Mutating a minibinder against a bacterial transposase

The exposed edge of a β-strand offers backbone hydrogen bonds that almost any other strand could satisfy. A binder has to pair with it in one particular register, and that choice falls largely to the side chains. The target here was a bacterial transposase with such an edge, set among aliphatic, acidic and basic residues. All structures and binding effects described below were computed by a predictive model, and none was measured at the bench.

Target sequence: MINGHAPKRFYLYAKPVDFRKGHQGLSVIVQEITKIDLFSGAAFIFRPKNAHAVKILTWDSSGLVLVHKKIEDRSFRWPPINDGVMSLSPVQFSALVEGIDWRKVHTARRTRKPKIIA

Starting minibinder, 81 residues: NRYLKYEAEQLKKPSVFRFRFRNVSSRTRKFNVIVIFRDLKSGGRSTHIQNIRLKPGKSKILDLDTQFDGEVDHEVEIETL

Predicted structure:
């Protein structure tokens, strides 16, 4: 059973954007700059110059969804500013939106320490 | 939500709703507030997520832009943290 249209792919645009942009303005960035398929169901994450807000744009089959999240008492941990787009795992995305250092969330068992003791 | 009550009104700038949240409990509490606007024409959504911390009896006003120029409905979800 699907619990709704939860994205499985997450892309972070590392260049700060003007948060006066809404659905249309951010869609333009996705389509014209990142060139990733806006309608794939992926989530596109945008940052402002400060560290206290995030915007997330996704297509959920019924329409464009724009999430604007603000946090108090801590800051989102952004990568260095650049013109690139980076991919996040679902766990990294969850950490990012909670203001946790997502760079320390690189799946504990991924490839860092494949310990086969036999 | 039993600790955070709210009132909503649409302002004269029709894309903006004012929400007044009041902590009606006896303790300082933090809340995760989610306001979802749904455009009745397109089905698109604009979701606002914000933590607020309020002392007993205090209120917070949030003026939220629906991002739509037509009729919307709204839904409010509140989680005590």
């Amino acid at each position: 059973m699907i619990n709704g249209h939860a994205p499985k792919r997450f892309y972070l645009y590392a260049k700060p954007v003007d948060f006066r942009k809404g659905h249309q303005g951010l869609s333009v960035i996705v389509q014209e700059i990142t060139k990733i398929d806006l309608f794939s169901g992926a989530a596109f994450i945008f940052r402002p110059k400060n560290a206290h807000a995030v915007k997330i744009l996704t297509w959920d089959s019924s329409g464009l969804v724009l999430v604007h999240k603000k946090i108090e008492d801590r800051s989102f941990r952004w990568p260095p500013i650049n013109d690139g787009v980076m991919s996040l795992s679902p766990v990294q995305f969850s950490a990012l939106v909670e203001g946790i250092d997502w760079r320390k969330v690189h799946t504990a068992r991924r490839t860092r320490k494949p310990k086969i003791i036999a | 939500n039993r600790y955070l009550k709210y009132e909503a009104e649409q302002l004269k700038k029709p894309s903006v709703f004012r929400f007044r949240f009041r902590n009606v409990s006896s303790r300082t509490r933090k809340f995760n507030v989610i306001v979802i606007f749904r455009d009745l024409k397109s089905g698109g959504r604009s979701t606002h997520i914000q933590n607020i911390r309020l002392k007993p009896g205090k209120s917070k006003i949030l003026d939220l832009d629906t991002q739509f120029d037509g009729e919307v409905d709204h839904e409010v979800e509140i989680e005590t943290l």

In the starting model, the binder's fourth strand ran alongside the target strand from Leu64 to Lys70, paired through the backbones of binder Arg45, Thr47 and Ile49. A binder loop carrying Gln67 and Phe68 lay against the helical His23 of the target. Each round made one mutation in the template, the best design up to that point, and was judged against it.

Round 1 tried Gln67→Phe in the binder loop, and the design ranked lower. The glutamine had rested against target His23, whereas the phenylalanine variant could not be placed on the target with confidence. A large ring with no polar atoms may be a poor match for this spot.

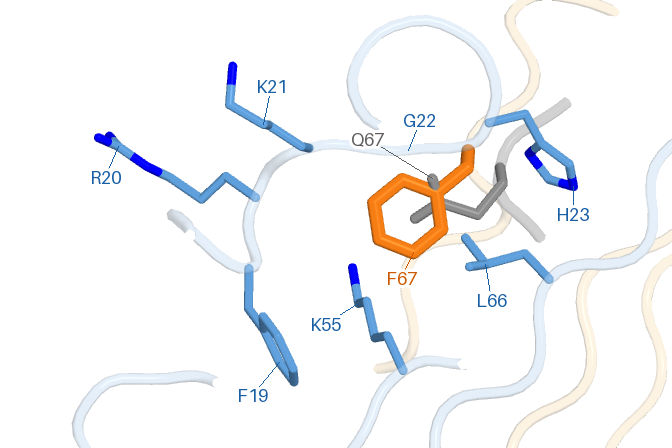
Gln67→Phe, with the old side chain in gray, the new one in orange, and target residues including Gly22, His23 and Lys55 in blue. Throughout, dashed lines are the polar contacts of just the one model drawn; only those that persist from model to model count as bonds in the text.

In round 2, Gln67→Lys was computed to be unfavorable. Again the contact with target His23 gave way to an uncertain binding mode. Target Lys55 is nearby, so repulsion between like charges is a plausible cause.

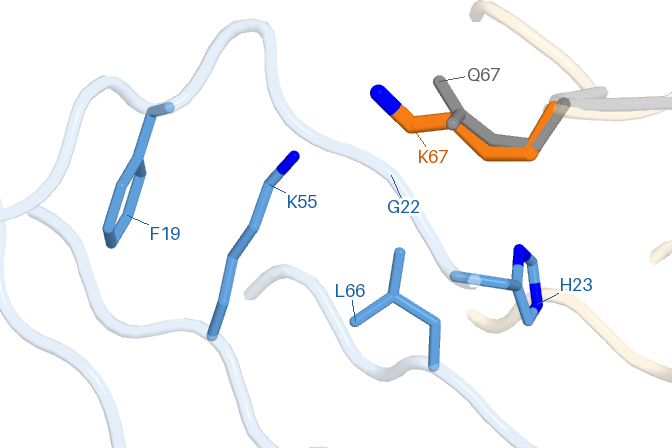
Gln67→Lys, superimposed on the earlier design's pose, near target Gly22, His23 and Lys55.

Round 3 moved next door with Phe68→Ala, which left the ranking about the same. The ring had leaned on target His23, while alanine made no persistent contact, and binder Arg45 also lost its packing against target Val65. Those contacts apparently contributed little. The starting design remained the template.

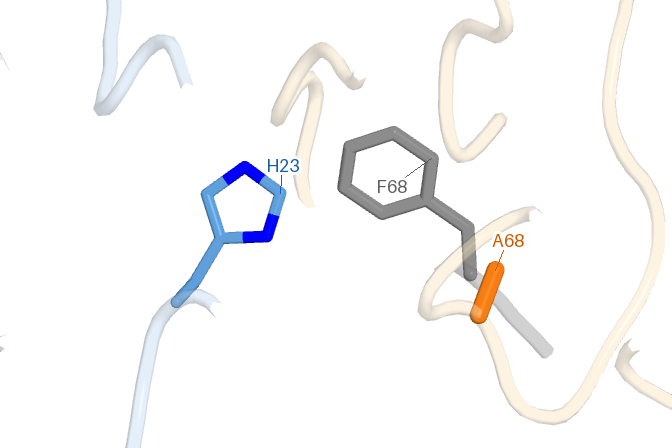
Phe68→Ala beside target His23.

Round 4 made Lys60→Arg in the binder's fifth strand, and the modelled interaction got stronger. The lysine had no consistent partner on the target, but the arginine formed a salt bridge with target Glu72. Since the charge was unchanged, the gain probably came from arginine's longer reach and its flat guanidinium group, which pairs well with a carboxylate. This variant became the template.

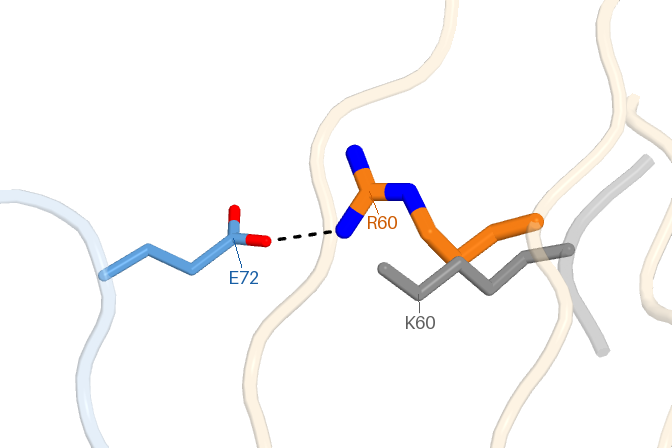
Lys60→Arg with target Glu72.

Thr47→Trp, in round 5, was predicted to destabilize the complex severely. In the template, this threonine sat in the middle of the paired strand, its backbone bonded to target Leu66 and His68. It also touched target Val67 and hydrogen-bonded to target Asn3. With tryptophan, no reliable arrangement emerged, suggesting that an indole is too bulky to let the strands close up.

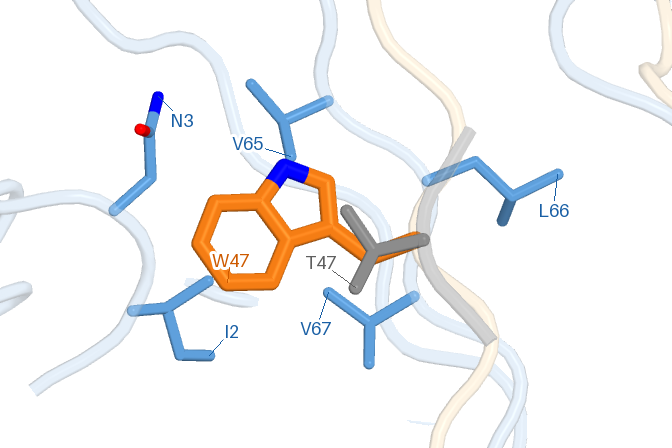
Thr47→Trp among target Asn3, Val65, Leu66 and Val67.

Round 6 reversed a charge on the same strand with Arg45→Glu, and the design ranked far worse. The arginine had formed a salt bridge with target Asp60 and lain against Val65, with backbone hydrogen bonds linking it to target His23, Leu64 and Leu66. The glutamate variant had no well-defined position on the target. An acid facing Asp60 would turn attraction into repulsion, which could unsettle this end of the pairing.

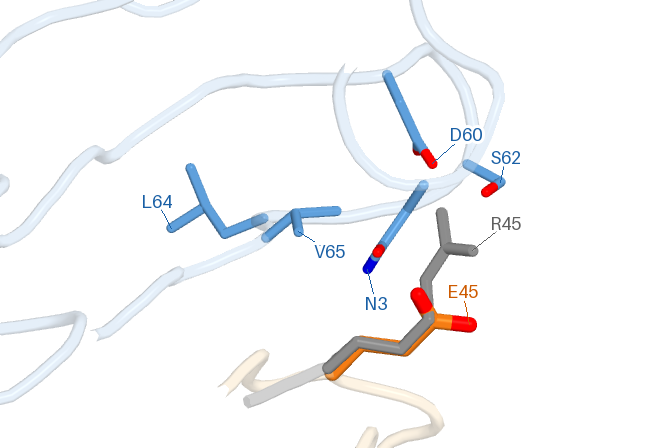
Arg45→Glu, overlaid on the earlier design's pose, with target Asp60, Leu64 and Val65.

In round 7, Lys30→Arg on the binder's third strand ranked lower. Both residues made a salt bridge with target Asp73, so the contacts do not explain the difference. The same substitution had helped at binder position 60, a reminder that arginine is no general upgrade on lysine.

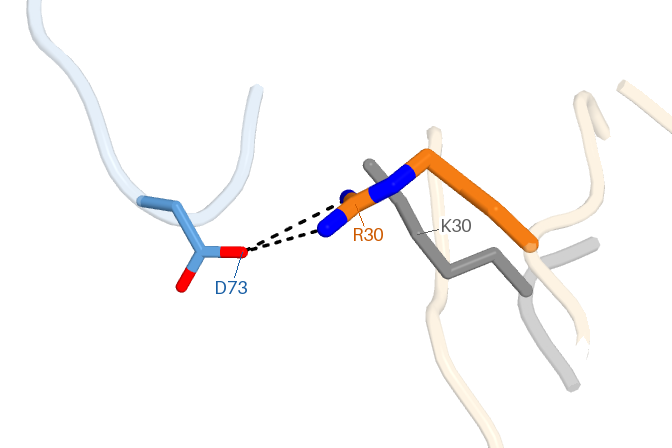
Lys30→Arg with target Asp73.

Round 8 introduced Gln50→Lys, and the modelled interaction became much weaker. The glutamine, toward the far end of the fourth strand, had lain against target Lys70, and its replacement left the docking uncertain. A neutral amide can sit comfortably beside a lysine, where a second positive charge would probably be repelled.

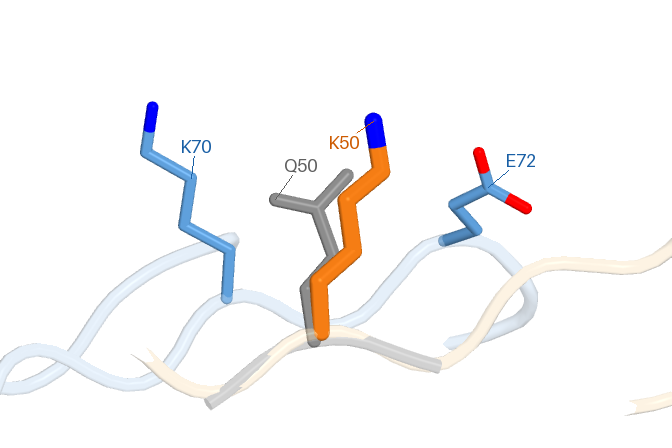
Gln50→Lys, placed on the earlier design's pose, with target Lys70 and Glu72.

Arg60→Tyr followed in round 9 and was computed to be strongly unfavorable. Tyrosine cannot reproduce the arginine's salt bridge to target Glu72, and no convincing complex was found. Taken with round 4, this suggests that the position needs both a positive charge and the geometry to deliver it.

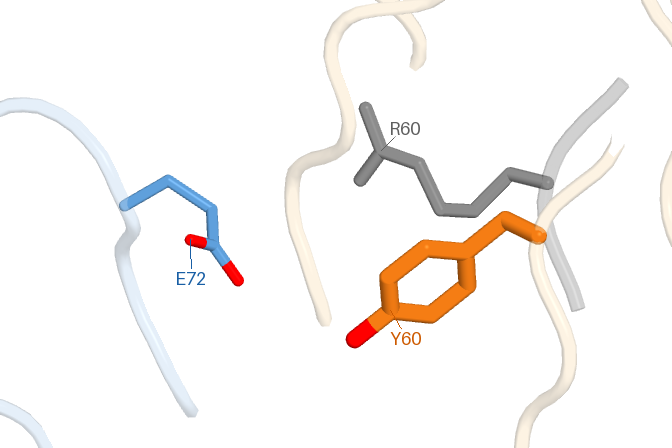
Arg60→Tyr beside target Glu72.

Round 10 tested Ile49→Arg, which ranked far lower. The isoleucine had nestled against target Val67 and Lys69 while its backbone paired with target His68 and Lys70. The arginine variant could not be positioned reliably. It likely suffered both from losing a compact hydrophobic contact and from bringing a positive charge up to Lys69.

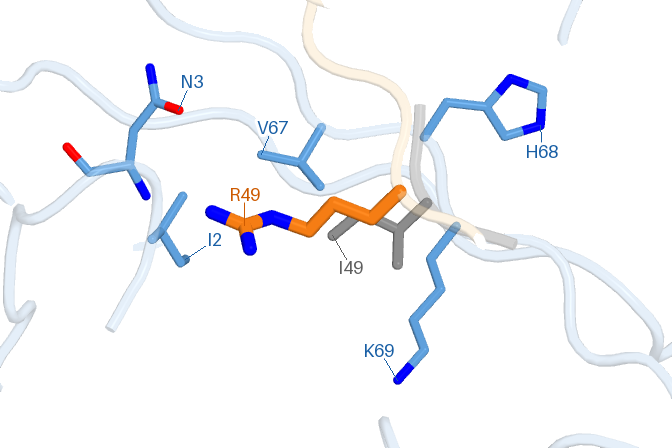
Ile49→Arg with target Val67, His68 and Lys69.

Round 11 returned to the loop with Phe68→Lys, and this was predicted to destabilize the complex greatly. Where the phenylalanine had met target His23, there was now no trustworthy interface to inspect. Because alanine had been tolerated, albeit in the earlier template, the added charge is a likelier culprit than the missing ring.

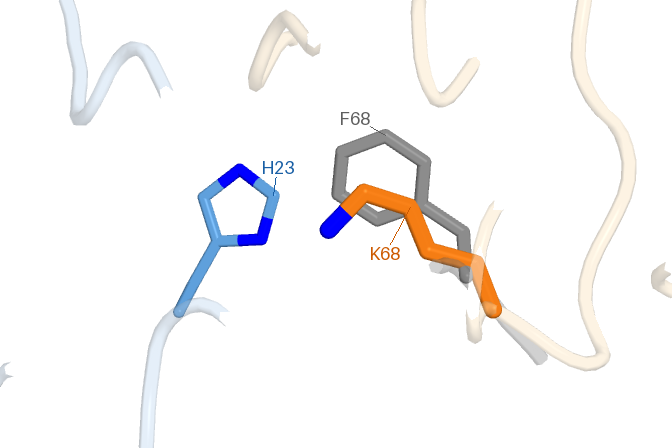
Phe68→Lys, superimposed on the earlier design's pose, next to target His23.

With Gln67→His in round 12, the design ranked far higher. In the current template the glutamine lay against target Leu66. The histidine instead settled against target Gly22 and hydrogen-bonded to target Lys55. A neutral imidazole offers a flat face for the exposed backbone of a glycine, along with a nitrogen that can accept a hydrogen bond. That combination may be what mattered, since phenylalanine has only the ring, glutamine only the acceptor, and lysine neither. His67 joined Arg60 in the template.

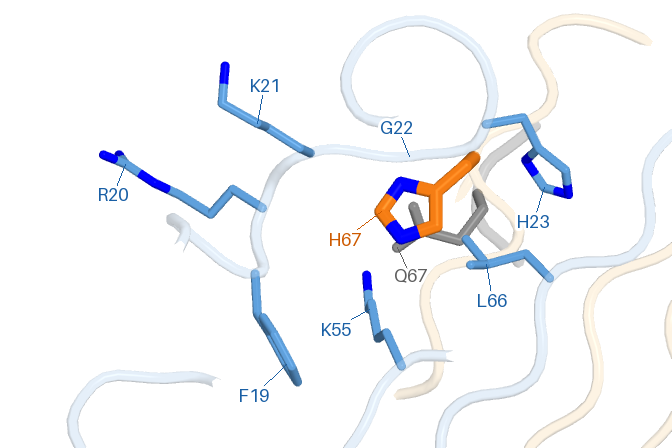
Gln67→His among target Gly22, His23, Lys55 and Leu66.

Round 13 made Ser42→Thr in another binder loop, with no appreciable change in rank. Either residue only grazed target Ser62, so the extra methyl group presumably had little to act on. The mutation was not kept.

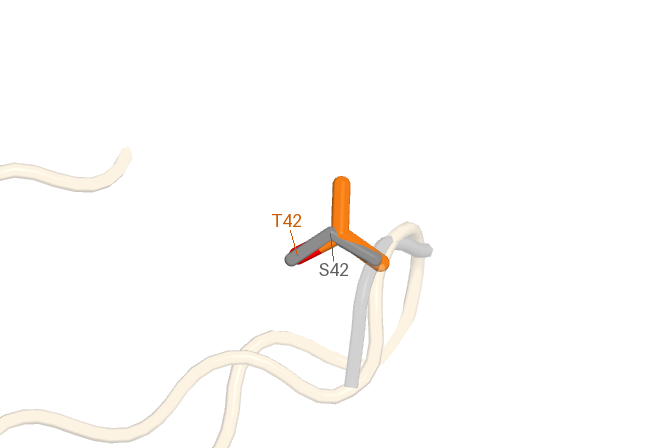
Ser42→Thr, with no target residue near enough to be drawn.

In round 14, Ile49→Tyr weakened the modelled interaction. Tyrosine preserved the packing against target Val67 and Lys69 and the backbone bonds to His68 and Lys70, and binder His67 even gained a contact with target Leu66. The contacts therefore give no clear reason for the loss, though the branched aliphatic shape may simply fit better.

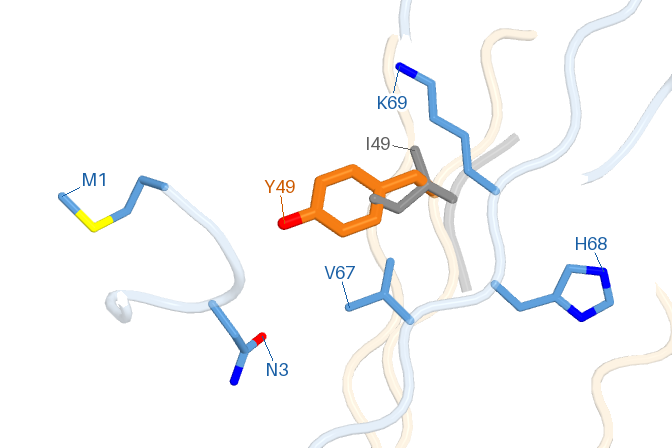
Ile49→Tyr with target Asn3, Val67, His68 and Lys69.

His67→Leu, the mutation in round 15, ranked far worse. The histidine's contacts with target Gly22 and Lys55 were replaced by an ill-defined binding mode. Leucine is roughly the same size but is neither flat nor able to accept a side-chain hydrogen bond, which supports the reading of round 12.

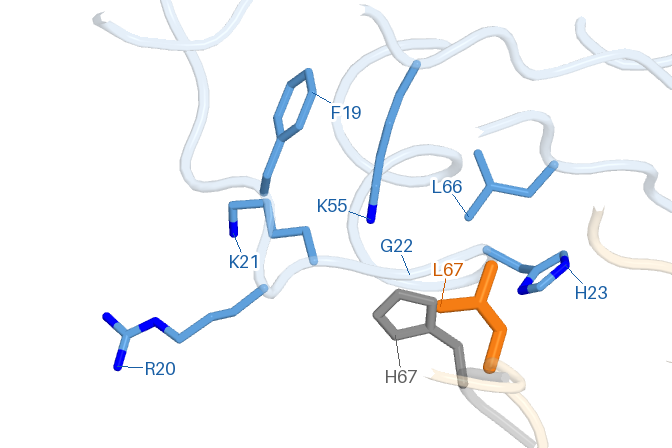
His67→Leu, overlaid on the earlier design's pose, near target Gly22, His23 and Lys55.

Round 16 tried Thr47→Ile, and it was computed to be favorable. The hydrogen bond to target Asn3 became a packing contact, and the side chain now reached target Val65 as well as Val67. Backbone pairing with target Leu66 and His68 was intact. Isoleucine keeps the β-branching that suits a strand, and it probably covers the valines better without the crowding suspected for tryptophan. Ile47 was carried into the template.

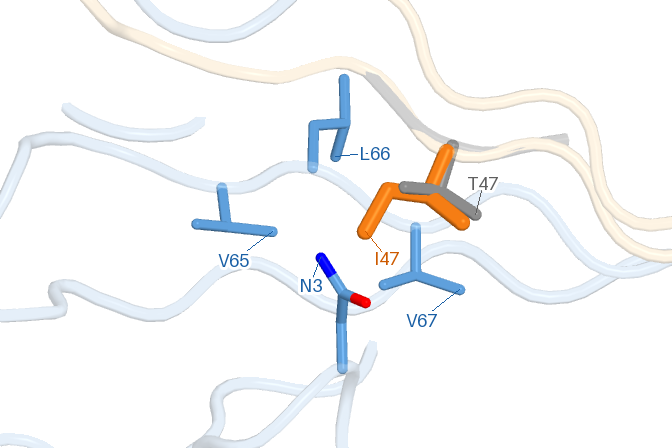
Thr47→Ile with target Asn3, Val65, Leu66 and Val67.

In round 17, Phe68→Tyr ranked about level with the template. The ring stayed against target His23 and the residue gained a hydrogen bond to it. Such a bond may barely repay the cost of taking both groups away from water. Phe68 was retained.

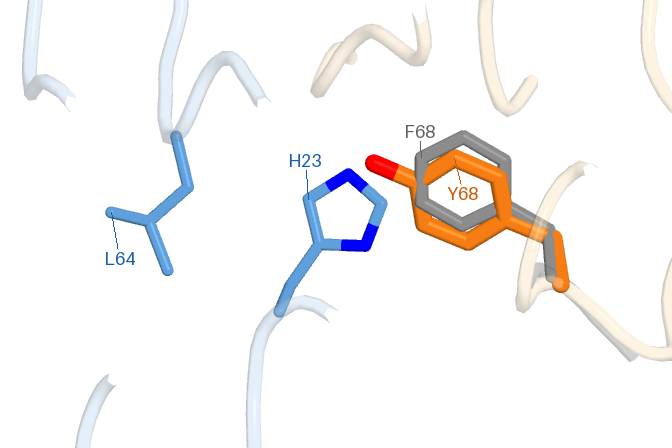
Phe68→Tyr with target His23 and Leu64.

The best design overall was the one from round 16, carrying Thr47→Ile, Lys60→Arg and Gln67→His. It ranked far higher than the starting design, and its interface was predicted with confidence.

Final sequence: NRYLKYEAEQLKKPSVFRFRFRNVSSRTRKFNVIVIFRDLKSGGRSIHIQNIRLKPGKSRILDLDTHFDGEVDHEVEIETL

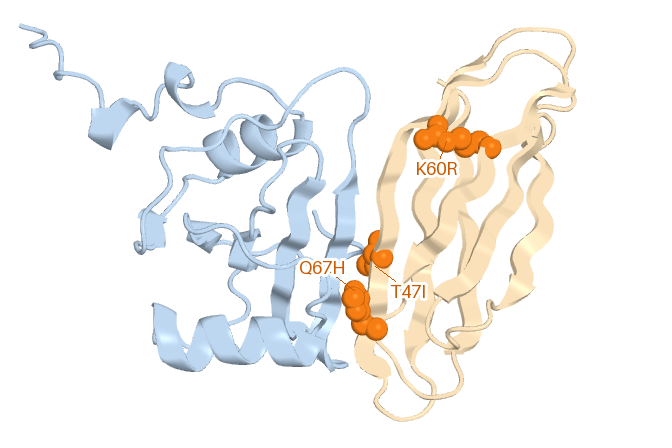
The whole final complex, with the target in pale blue, the binder in pale orange, and side chains that differ from the start as orange spheres.

Against this target, the predictions favor a binder strand paired with target Leu64 to Lys70, with medium-sized, branched aliphatic side chains over target Val65 and Val67. Isoleucine was the best residue tried at both binder positions 47 and 49. Large aromatics fared worse at each, as did arginine at 49. Around that core, the favored design meets the target's acids with bases: binder Arg45 for Asp60, Arg60 for Glu72, and Lys30 for Asp73. The choice between lysine and arginine has to be made site by site.

In the binder loop, the predictions favor histidine at 67, a small polar ring that can lie against target Gly22 and bond to Lys55, over purely hydrophobic residues. Binder position 68 accepts alanine, phenylalanine or tyrosine about equally, and position 42 takes serine or threonine. Lysine is best avoided at binder positions 50, 67 and 68, near target Lys70, Lys55 and His23, where the predictions favor uncharged side chains.